Researcher: The target is a terminase from Gammaproteobacteria: MKPEHLALLRNKQWRLNNLYWITDKEGRPVRFKMTPEQSEYFDGIHNRNIILKARQLGFTTEVCIIQLDAAIFESAKCALIAHTLPDAKRLFREKIKYAYERLPDEIKAANPASNDSAGELVFSKGGSVTVSVSFRGGTLRYLHVSEFGKICAKQPEKAREIVTGAFEAV

The starting minibinder is: MKKEEIINIEIDLSNEIIQKMKKLLKDREKAKKLVKKMMKDILKAFGLEDLASFSEKFKVSIKASEDGIILSFDDDDENSDPKKRR

In silico complex, binder last:
């Protein structure tokens, strides 16, 4: 790997804008690159964020890529929750696994997956992205809850656990 | 050193509701009070209104974009604040 590329790999913003392949609406491969709105979200990310959005904004993809990047390069433990397990697994396959499989071989070899399944990627240096059906605190660096409105409507007890855990209600 | 957790919760709303909320957020002096009301109304709409007071424990910031609104909540414990960007 070229020396200038090694220095760039230390820059999270550069990695997010250069390393990852995603799919467009038609399923065609495109390079992930943050829009101005996605960059503003990234620059202002806080501990607890509620994203109120219209459909198809690309925030879901951005959050997935941020978590994959954190798992690989920051050894972060990340979780993904959606309304149903099949929905969460579809999101995991289409966003996270898709991007991981298309990373340069040198990056994958430096931190190989010790577990690579339909609902989990665990990396040898300790980071992970796991599909989950419930909030699990304590060891997580990142939690991504997609479809929270549907969770509230269909599974109010699960929604309560997520909110309580996410905000550590006292 | 405190553990830093980042939590992202996505809520899909109609474009009409998003645009209405964006108009209401133009007044910065009223924005924090309005965010608390918006959060309370969202939780009430989902039957979780007993959790509405959680926003009073946190420092709240708001960002509006072309297609969405991001509500961000930080702990008020400034003595243990690690980093706000990650």
């Amino acid at each position: 790997m070229k020396p200038e590329h090694l220095a760039l790999l230390r820059n999270k913003q550069w990695r997010l804008n250069n390393l990852y392949w995603i799919t467009d609406k038609e399923g065609r491969p495109v390079r992930f690159k943050m829009t101005p709105e996605q960059s503003e979200y990234f620059d202002g990310i806080h501990n607890r964020n509620i994203i109120l959005k219209a459909r198809q904004l690309g925030f879901t993809t951005e959050v997935c890529i941020i978590q994959l990047d954190a798992a690989i390069f920051e050894s972060a433990k990340c979780a993904l929750i959606a309304h149903t397990l099949p929905d969460a697994k579809r999101l995991f396959r289409e966003k996270i696994k898709y991007a991981y499989e298309r990373l340069p071989d040198e990056i994958k070899a430096a931190n190989p997956a010790s577990n690579d399944s339909a609902g989990e990627l665990v990396f040898s240096k300790g980071g992970s992205v796991t599909v989950s059906v419930s909030f699990r605190g304590g060891t997580l660096r990142y939690l991504h809850v997609s479809e929270f409105g549907k969770i509230c409507a269909k599974q109010p007890e699960k929604a309560r656990e997520i909110v309580t855990g996410a905000f550590e209600a006292v | 050193m405190k553990k830093e957790e980042i939590i992202n919760i996505e809520i899909d709303l109609s474009n009409e509701i998003i645009q209405k909320m964006k108009k209401l957020l133009k007044d910065r002096e009223k924005a924090k009070k309005l965010v608390k009301k918006m959060m309370k109304d969202i939780l009430k709409a989902f039957g979780l209104e007993d959790l509405a007071s959680f926003s009073e424990k946190f420092k709240v910031s708001i960002k509006a974009s072309e297609d969405g609104i991001i509500l961000s909540f930080d702990d008020d414990d400034e003595n243990s604040d690690p980093k706000k960007r990650r």

Modeller: All the structures and effects discussed here are predictions from a structural model, not measurements.

Researcher: What is the predicted net effect on binding of L48I with F73A, taking the starting design as the template?

Modeller: A net loss. In the binder's third strand, A73 keeps its backbone hydrogen bond to target R48 but loses the ring's contact with target R48, I50 and F167. In the third helix, binder I48 trades target A159 and R160 for V163. Lost nonpolar contact may be the cost, but either change could be responsible.

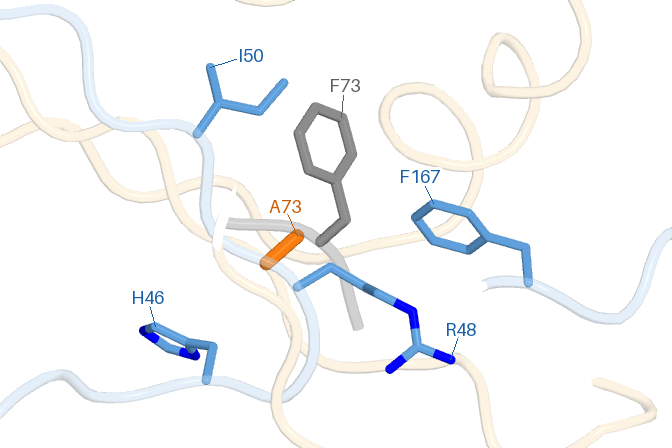
F73A beside target H46, R48, I50 and F167, with the old side chain gray, the new one orange and the target's residues blue. Throughout, dashed lines are the polar contacts of just the one model drawn; the text follows the consensus of the predictions, so the two can differ.

Researcher: Is the I42N, K57L mutant predicted to be the better binder?

Modeller: No, it is predicted to be worse. Binder I42, in the second helix, only grazes target L52, and asparagine makes no lasting contact. Binder L57, in a loop, just brushes target R48 and F167, where lysine had no stable partner. Such marginal contacts explain little, though a polar residue at 42 might unsettle the helix's packing.

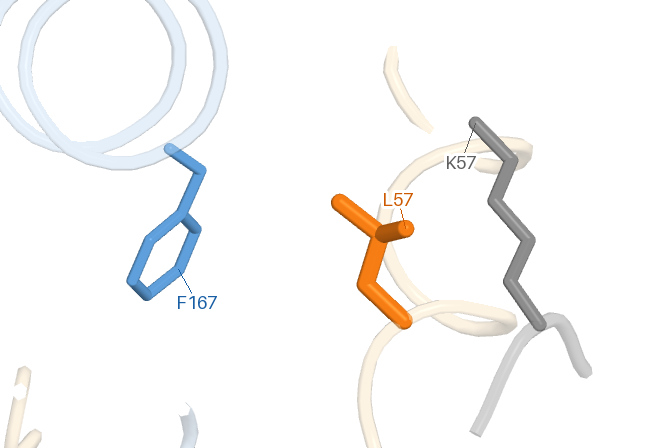
K57L near target F167, with the old binder laid onto the new pose.

Researcher: Can I7L with K63Y out-bind the template?

Modeller: No, the prediction is a tie, with a shifted pose. In the first strand, binder L7 keeps its backbone bonds and its contact with target L143, exchanging A166 for R48 and F167. In the second strand, binder Y63 gives up lysine's hydrogen bond to target E40, lies against Y41, I51 and F59, and bonds through its backbone to L52 and A54. The template stays.

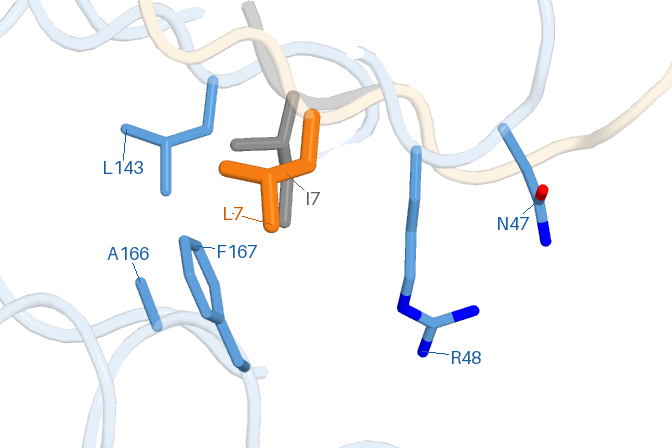
I7L among target N47, R48, L143, A166 and F167.

Researcher: Would N8S with D75P tighten or loosen the modelled grip?

Modeller: Loosen it. In the first strand, binder N8 hydrogen-bonds to target Y41 and N49, while the shorter serine bonds to H144 instead. Binder D75, just past the third strand, forms a salt bridge with target R48, whereas proline merely rests against N47. Either lost polar link could matter.

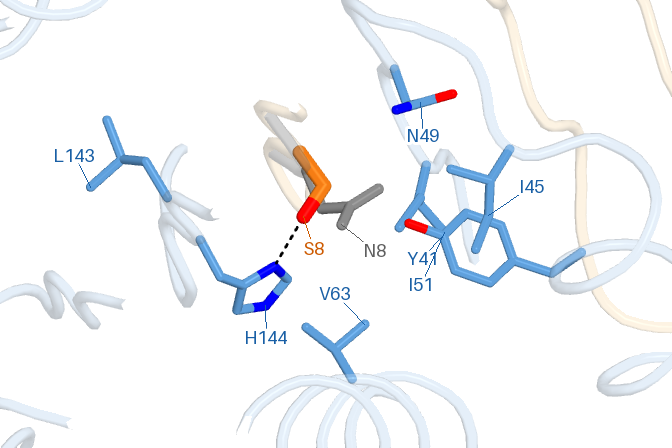
N8S with target Y41, N49, V63, L143 and H144.

Researcher: Is F46V with F73M an expected upgrade for binding?

Modeller: No, a predicted downgrade. In the second helix, binder V46 still meets target C152 but no longer G149. Binder M73 retains the backbone bond and target F167, but its side chain leaves R48 and I50. Both positions lose a ring, and this mutant cannot separate their effects.

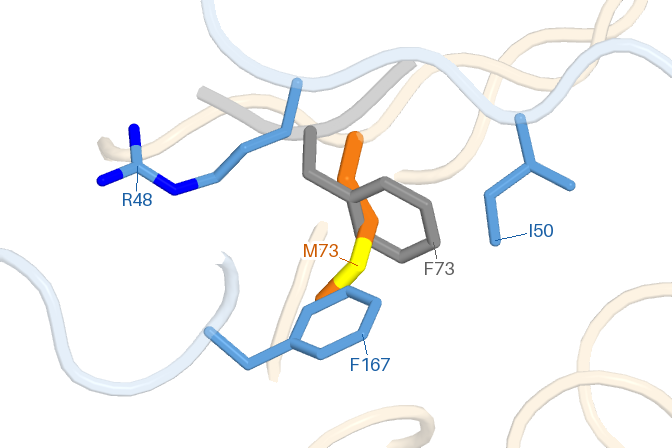
F73M beside target R48, I50 and F167.

Researcher: What net effect is computed for G68F with K84N?

Modeller: A net gain in binding, so this becomes the template. Binder G68, in the third strand, hardly reaches target L52 and K53. Phenylalanine there settles among target Y41, L57 and F59, along with E37, E40 and K53. In the binder's tail, N84 only skims target V170, where lysine had no lasting contact. A ring filling a partly aromatic pocket is the likelier cause, though it is not tested alone.

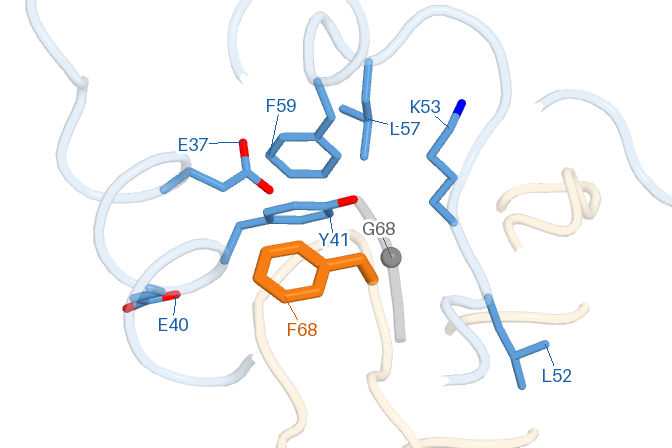
G68F among target E37, E40, Y41, K53, L57 and F59.

Researcher: Does S65D make a better binder in the model?

Modeller: No, a worse one. In this template, binder loop residue S65 hydrogen-bonds to target E40. Aspartate loses that bond and puts a negative charge near target E37. This acidic patch probably suits a neutral hydrogen-bond donor and repels another acid.

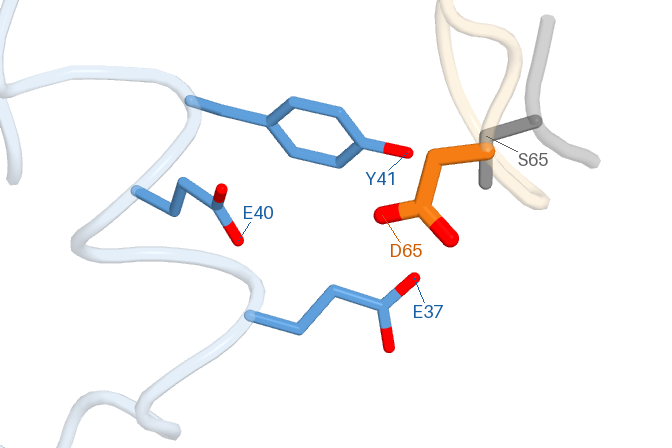
S65D near target E37, E40 and Y41.

Researcher: Can I7V with F73Y beat the template?

Modeller: No, it is predicted to fall short. Binder V7 preserves the strand's backbone bonds and adds target R48 and F167 to L143 and A166. Binder Y73 keeps target F167 but trades I50 for R48. The added hydroxyl may fit poorly, but the contacts give no clear explanation.

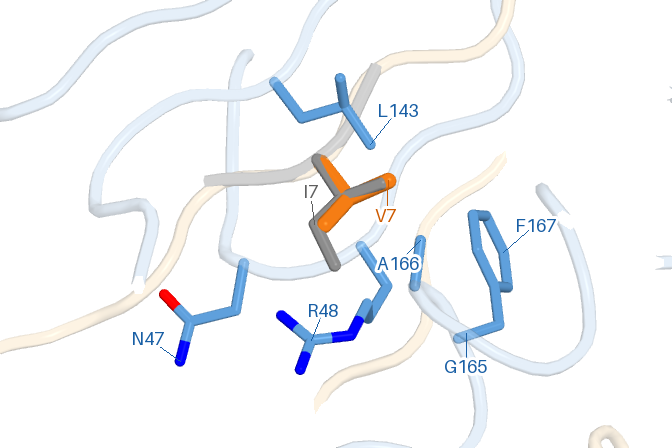
I7V with target N47, R48, L143, A166 and F167.

Researcher: Would E4K with L48M tighten or loosen the grip?

Modeller: Neither, the model suggests. Near the binder's N-terminus, residue 4 only grazes target N47 and R141, whichever charge it carries. Binder M48 keeps leucine's contact with target R160 and adds A159. Little is altered, and neither change is kept.

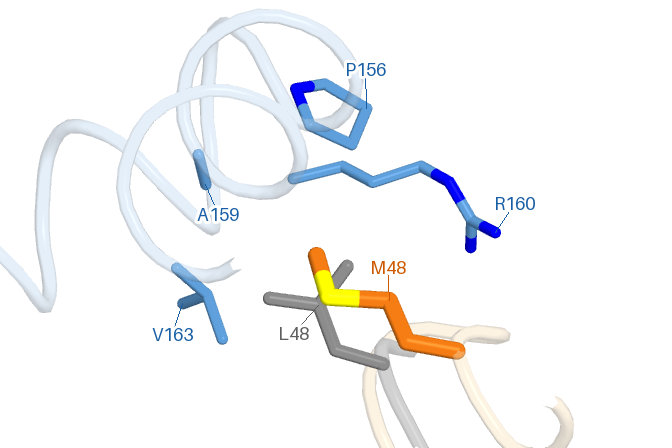
L48M near target P156, A159, R160 and V163, with the old binder laid onto the new pose.

Researcher: Is I11V an upgrade?

Modeller: No, predicted binding moves sideways. In the first strand, binder V11 keeps isoleucine's backbone bonds to target I51 and K53 and its contact with L52 and F148. Both side chains are branched and suit strands, and the extra carbon appears dispensable. The template keeps I11.

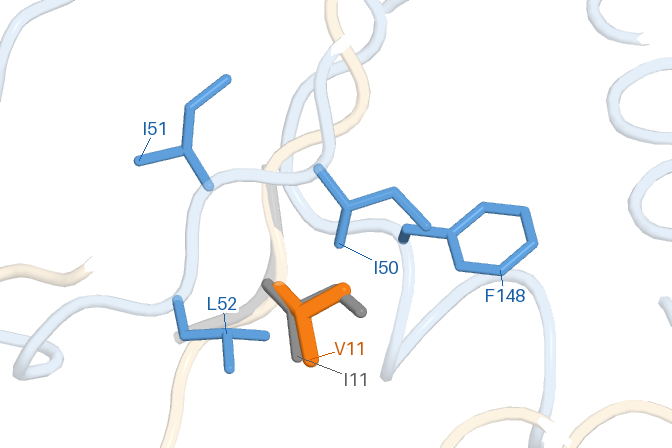
I11V among target I50, I51, L52 and F148.

Researcher: What is the net effect of I9V with F54Y?

Modeller: None on predicted binding, so neither is kept. In the first strand, binder V9 holds its backbone bonds and still meets target V145 and F148, but loses I162. Binder loop residue F54 lies along target V163, T164, F167 and E168, while tyrosine keeps only F167. Those lost contacts seem to be expendable or offset elsewhere.

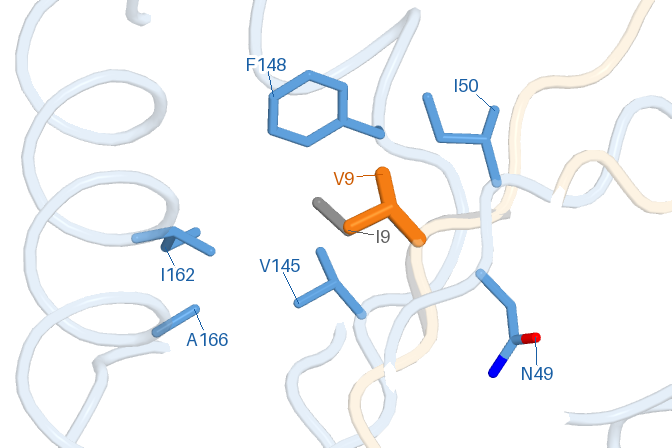
I9V with target N49, I50, V145, F148 and I162.

Researcher: Is the E5P, D74N mutant predicted to bind better?

Modeller: No, comparably, and the template stands. Just before the first strand, binder P5 retains the backbone bond to target N47 and adds contact with R141. In the third strand, binder N74 exchanges a hydrogen bond to target H46 for one to the N47 backbone, plausibly an even trade.

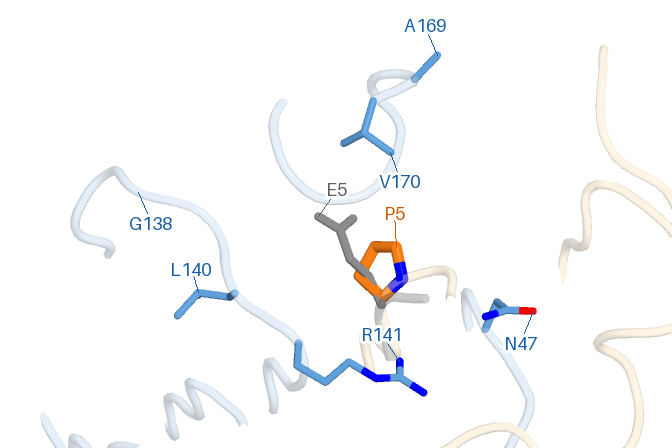
E5P near target N47, L140 and R141.

Researcher: Can I18F out-bind the template?

Modeller: No, they tie in the prediction. In the binder's first helix, I18 leans on target L52 and K53, and phenylalanine also reaches A54. There seems to be room for a ring but no reward for it, so isoleucine stays.

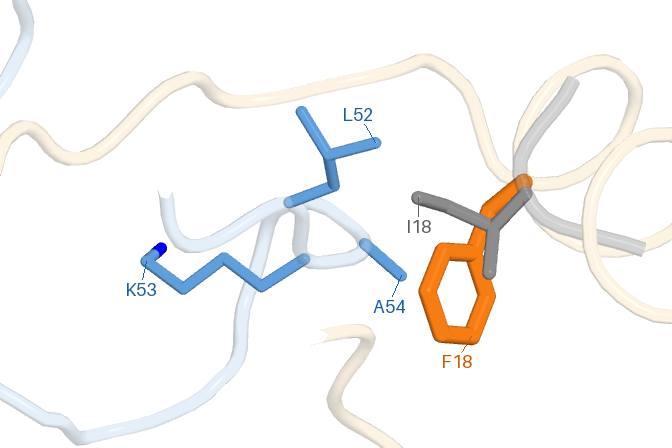
I18F against target L52, K53 and A54.

Researcher: Would K2L with F46Y tighten or loosen the grip?

Modeller: Likely neither, in the model. At the binder's N-terminus, K2 only brushes target G138, and leucine finds no lasting partner. Binder Y46 meets target G149 and C152 just as phenylalanine does, so its hydroxyl appears tolerated but unused. The template is unchanged.

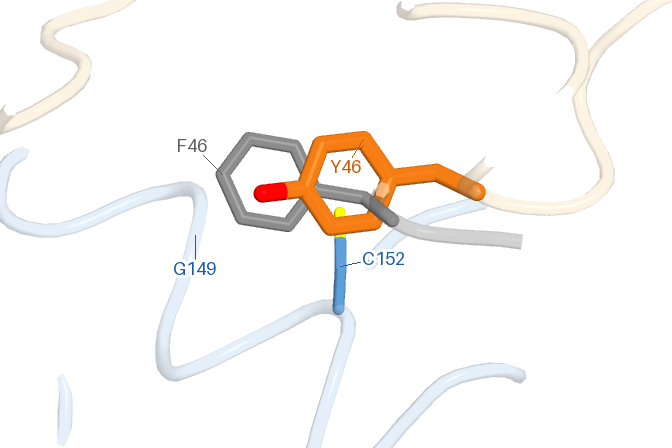
F46Y beside target G149 and C152.

Researcher: Is F46P with G47N an upgrade?

Modeller: No, it is level in predicted binding and is not kept. Binder P46 leaves target G149 and C152 and only skims R160, while binder N47 loses glycine's faint contact with R160. Binder L43 picks up target F148, which may compensate. The ring at 46 does not look essential.

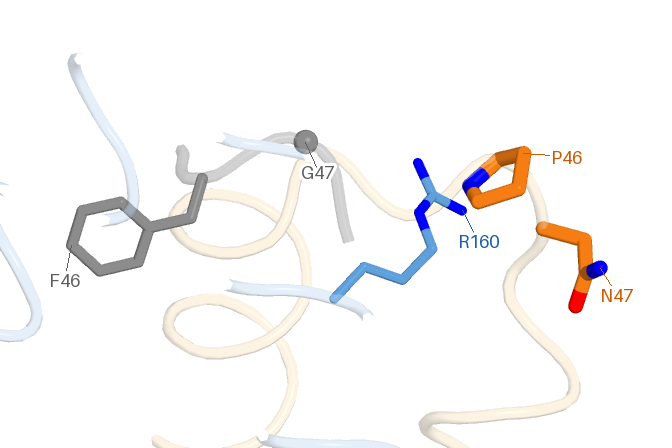
F46P and G47N near target R160, with the old binder laid onto the new pose.

Researcher: What net effect do E4K and K83I have together?

Modeller: A net gain in predicted binding, making this the template. Binder residue 4 goes from grazing target N47 and R141 to forming backbone hydrogen bonds with them. In the tail, K83 had no stable contact, whereas I83 pairs its backbone with target I45 and nestles against I45 and H46. E4K brought no gain alongside L48M, which hints at the anchored tail, but neither change is isolated.

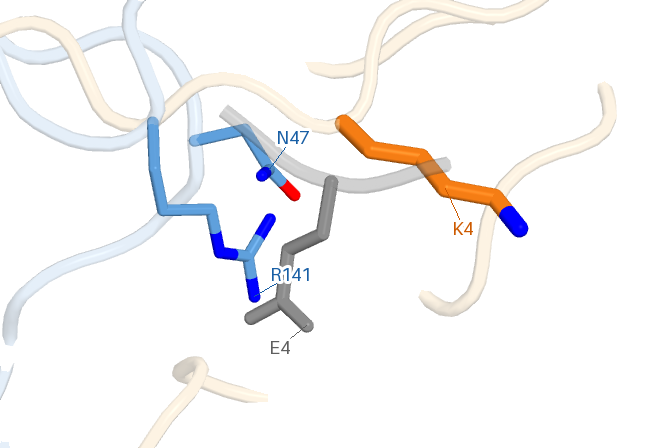
E4K with target N47 and R141.

Researcher: Is F73M alone predicted to improve on this template?

Modeller: Yes, it is predicted to bind better and is carried forward. Binder M73 keeps the backbone bond to target R48, and its side chain moves from I50 and F167 to R48. Binder E5 gains a salt bridge and a backbone bond to that arginine, and binder I7 also meets it. Flexible methionine may let these residues gather around target R48. It lost alongside F46V on an earlier template, so its benefit may depend on context.

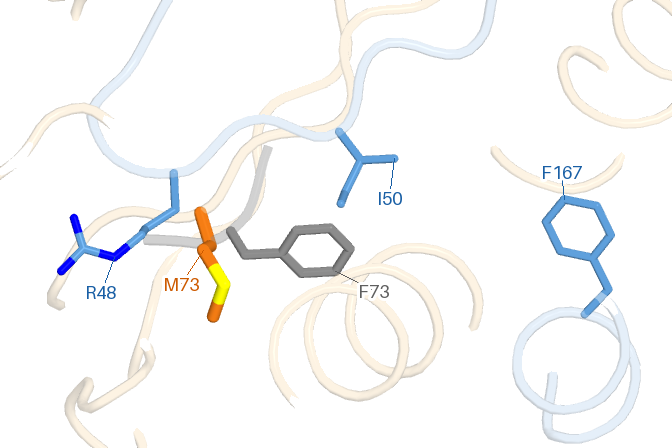
F73M with target R48, I50 and F167.

Researcher: Can M38L with L71S out-bind the template?

Modeller: No, it falls short in the prediction, and the pose shifts. In the second helix, binder M38 touches target I50, V163, A166 and F167, while leucine meets only L52. In the third strand, binder S71 loses leucine's backbone bond to target I50. Disturbing either the nonpolar patch or the strand pairing could account for the loss.

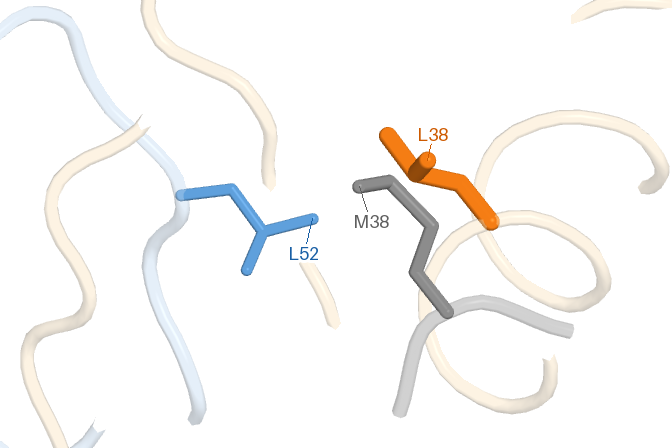
M38L near target L52, with the old binder laid onto the new pose.

Researcher: Which design is best overall?

Modeller: The one carrying E4K, G68F, F73M, K83I and K84N. It is predicted to bind far better than the start, with a confidently modelled interface. Its sequence is: MKKKEIINIEIDLSNEIIQKMKKLLKDREKAKKLVKKMMKDILKAFGLEDLASFSEKFKVSIKASEDFIILSMDDDDENSDPINRR

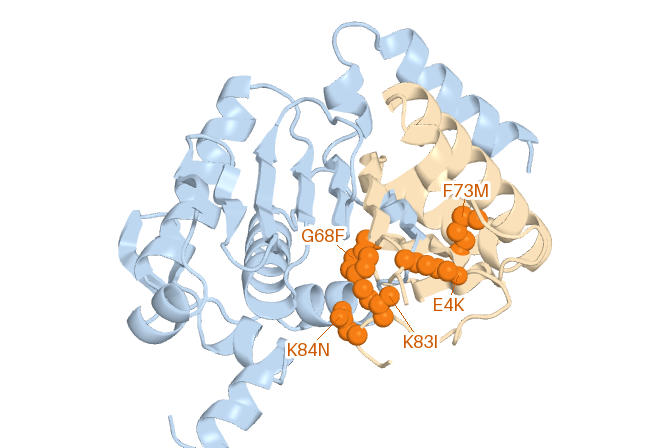
The final complex, with the target pale blue, the binder pale orange and side chains that differ from the start as orange spheres.

Researcher: What does this target want from a binder?

Modeller: The predictions favor strand pairing as the foundation. Binder residues 6 to 11 run between target N47–K53 and R141–F148, while binder 69 to 73 pair with target R48–L52. The first strand carries branched nonpolar side chains at 7, 9 and 11, hydrogen-bonding N8 and E10, and D12 opposite target K53.

Around that, they favor an aromatic ring at binder 68 beside target Y41, L57 and F59, and a neutral donor at 65 for target E40. In the final context, they favor methionine at 73 and an acid at 5 next to target R48, nonpolar M38 against target I50 and F167, and isoleucine at 83 against target I45 and H46. Extra bulk at binder 18 or a hydroxyl at 46 brings no predicted benefit.

The clearest thing to avoid is an acid at binder 65, near target E37. Shortening N8, removing the D75 charge, replacing M38, and putting polar residues at binder 42 or 71 are also suspect, though each appears only alongside another change.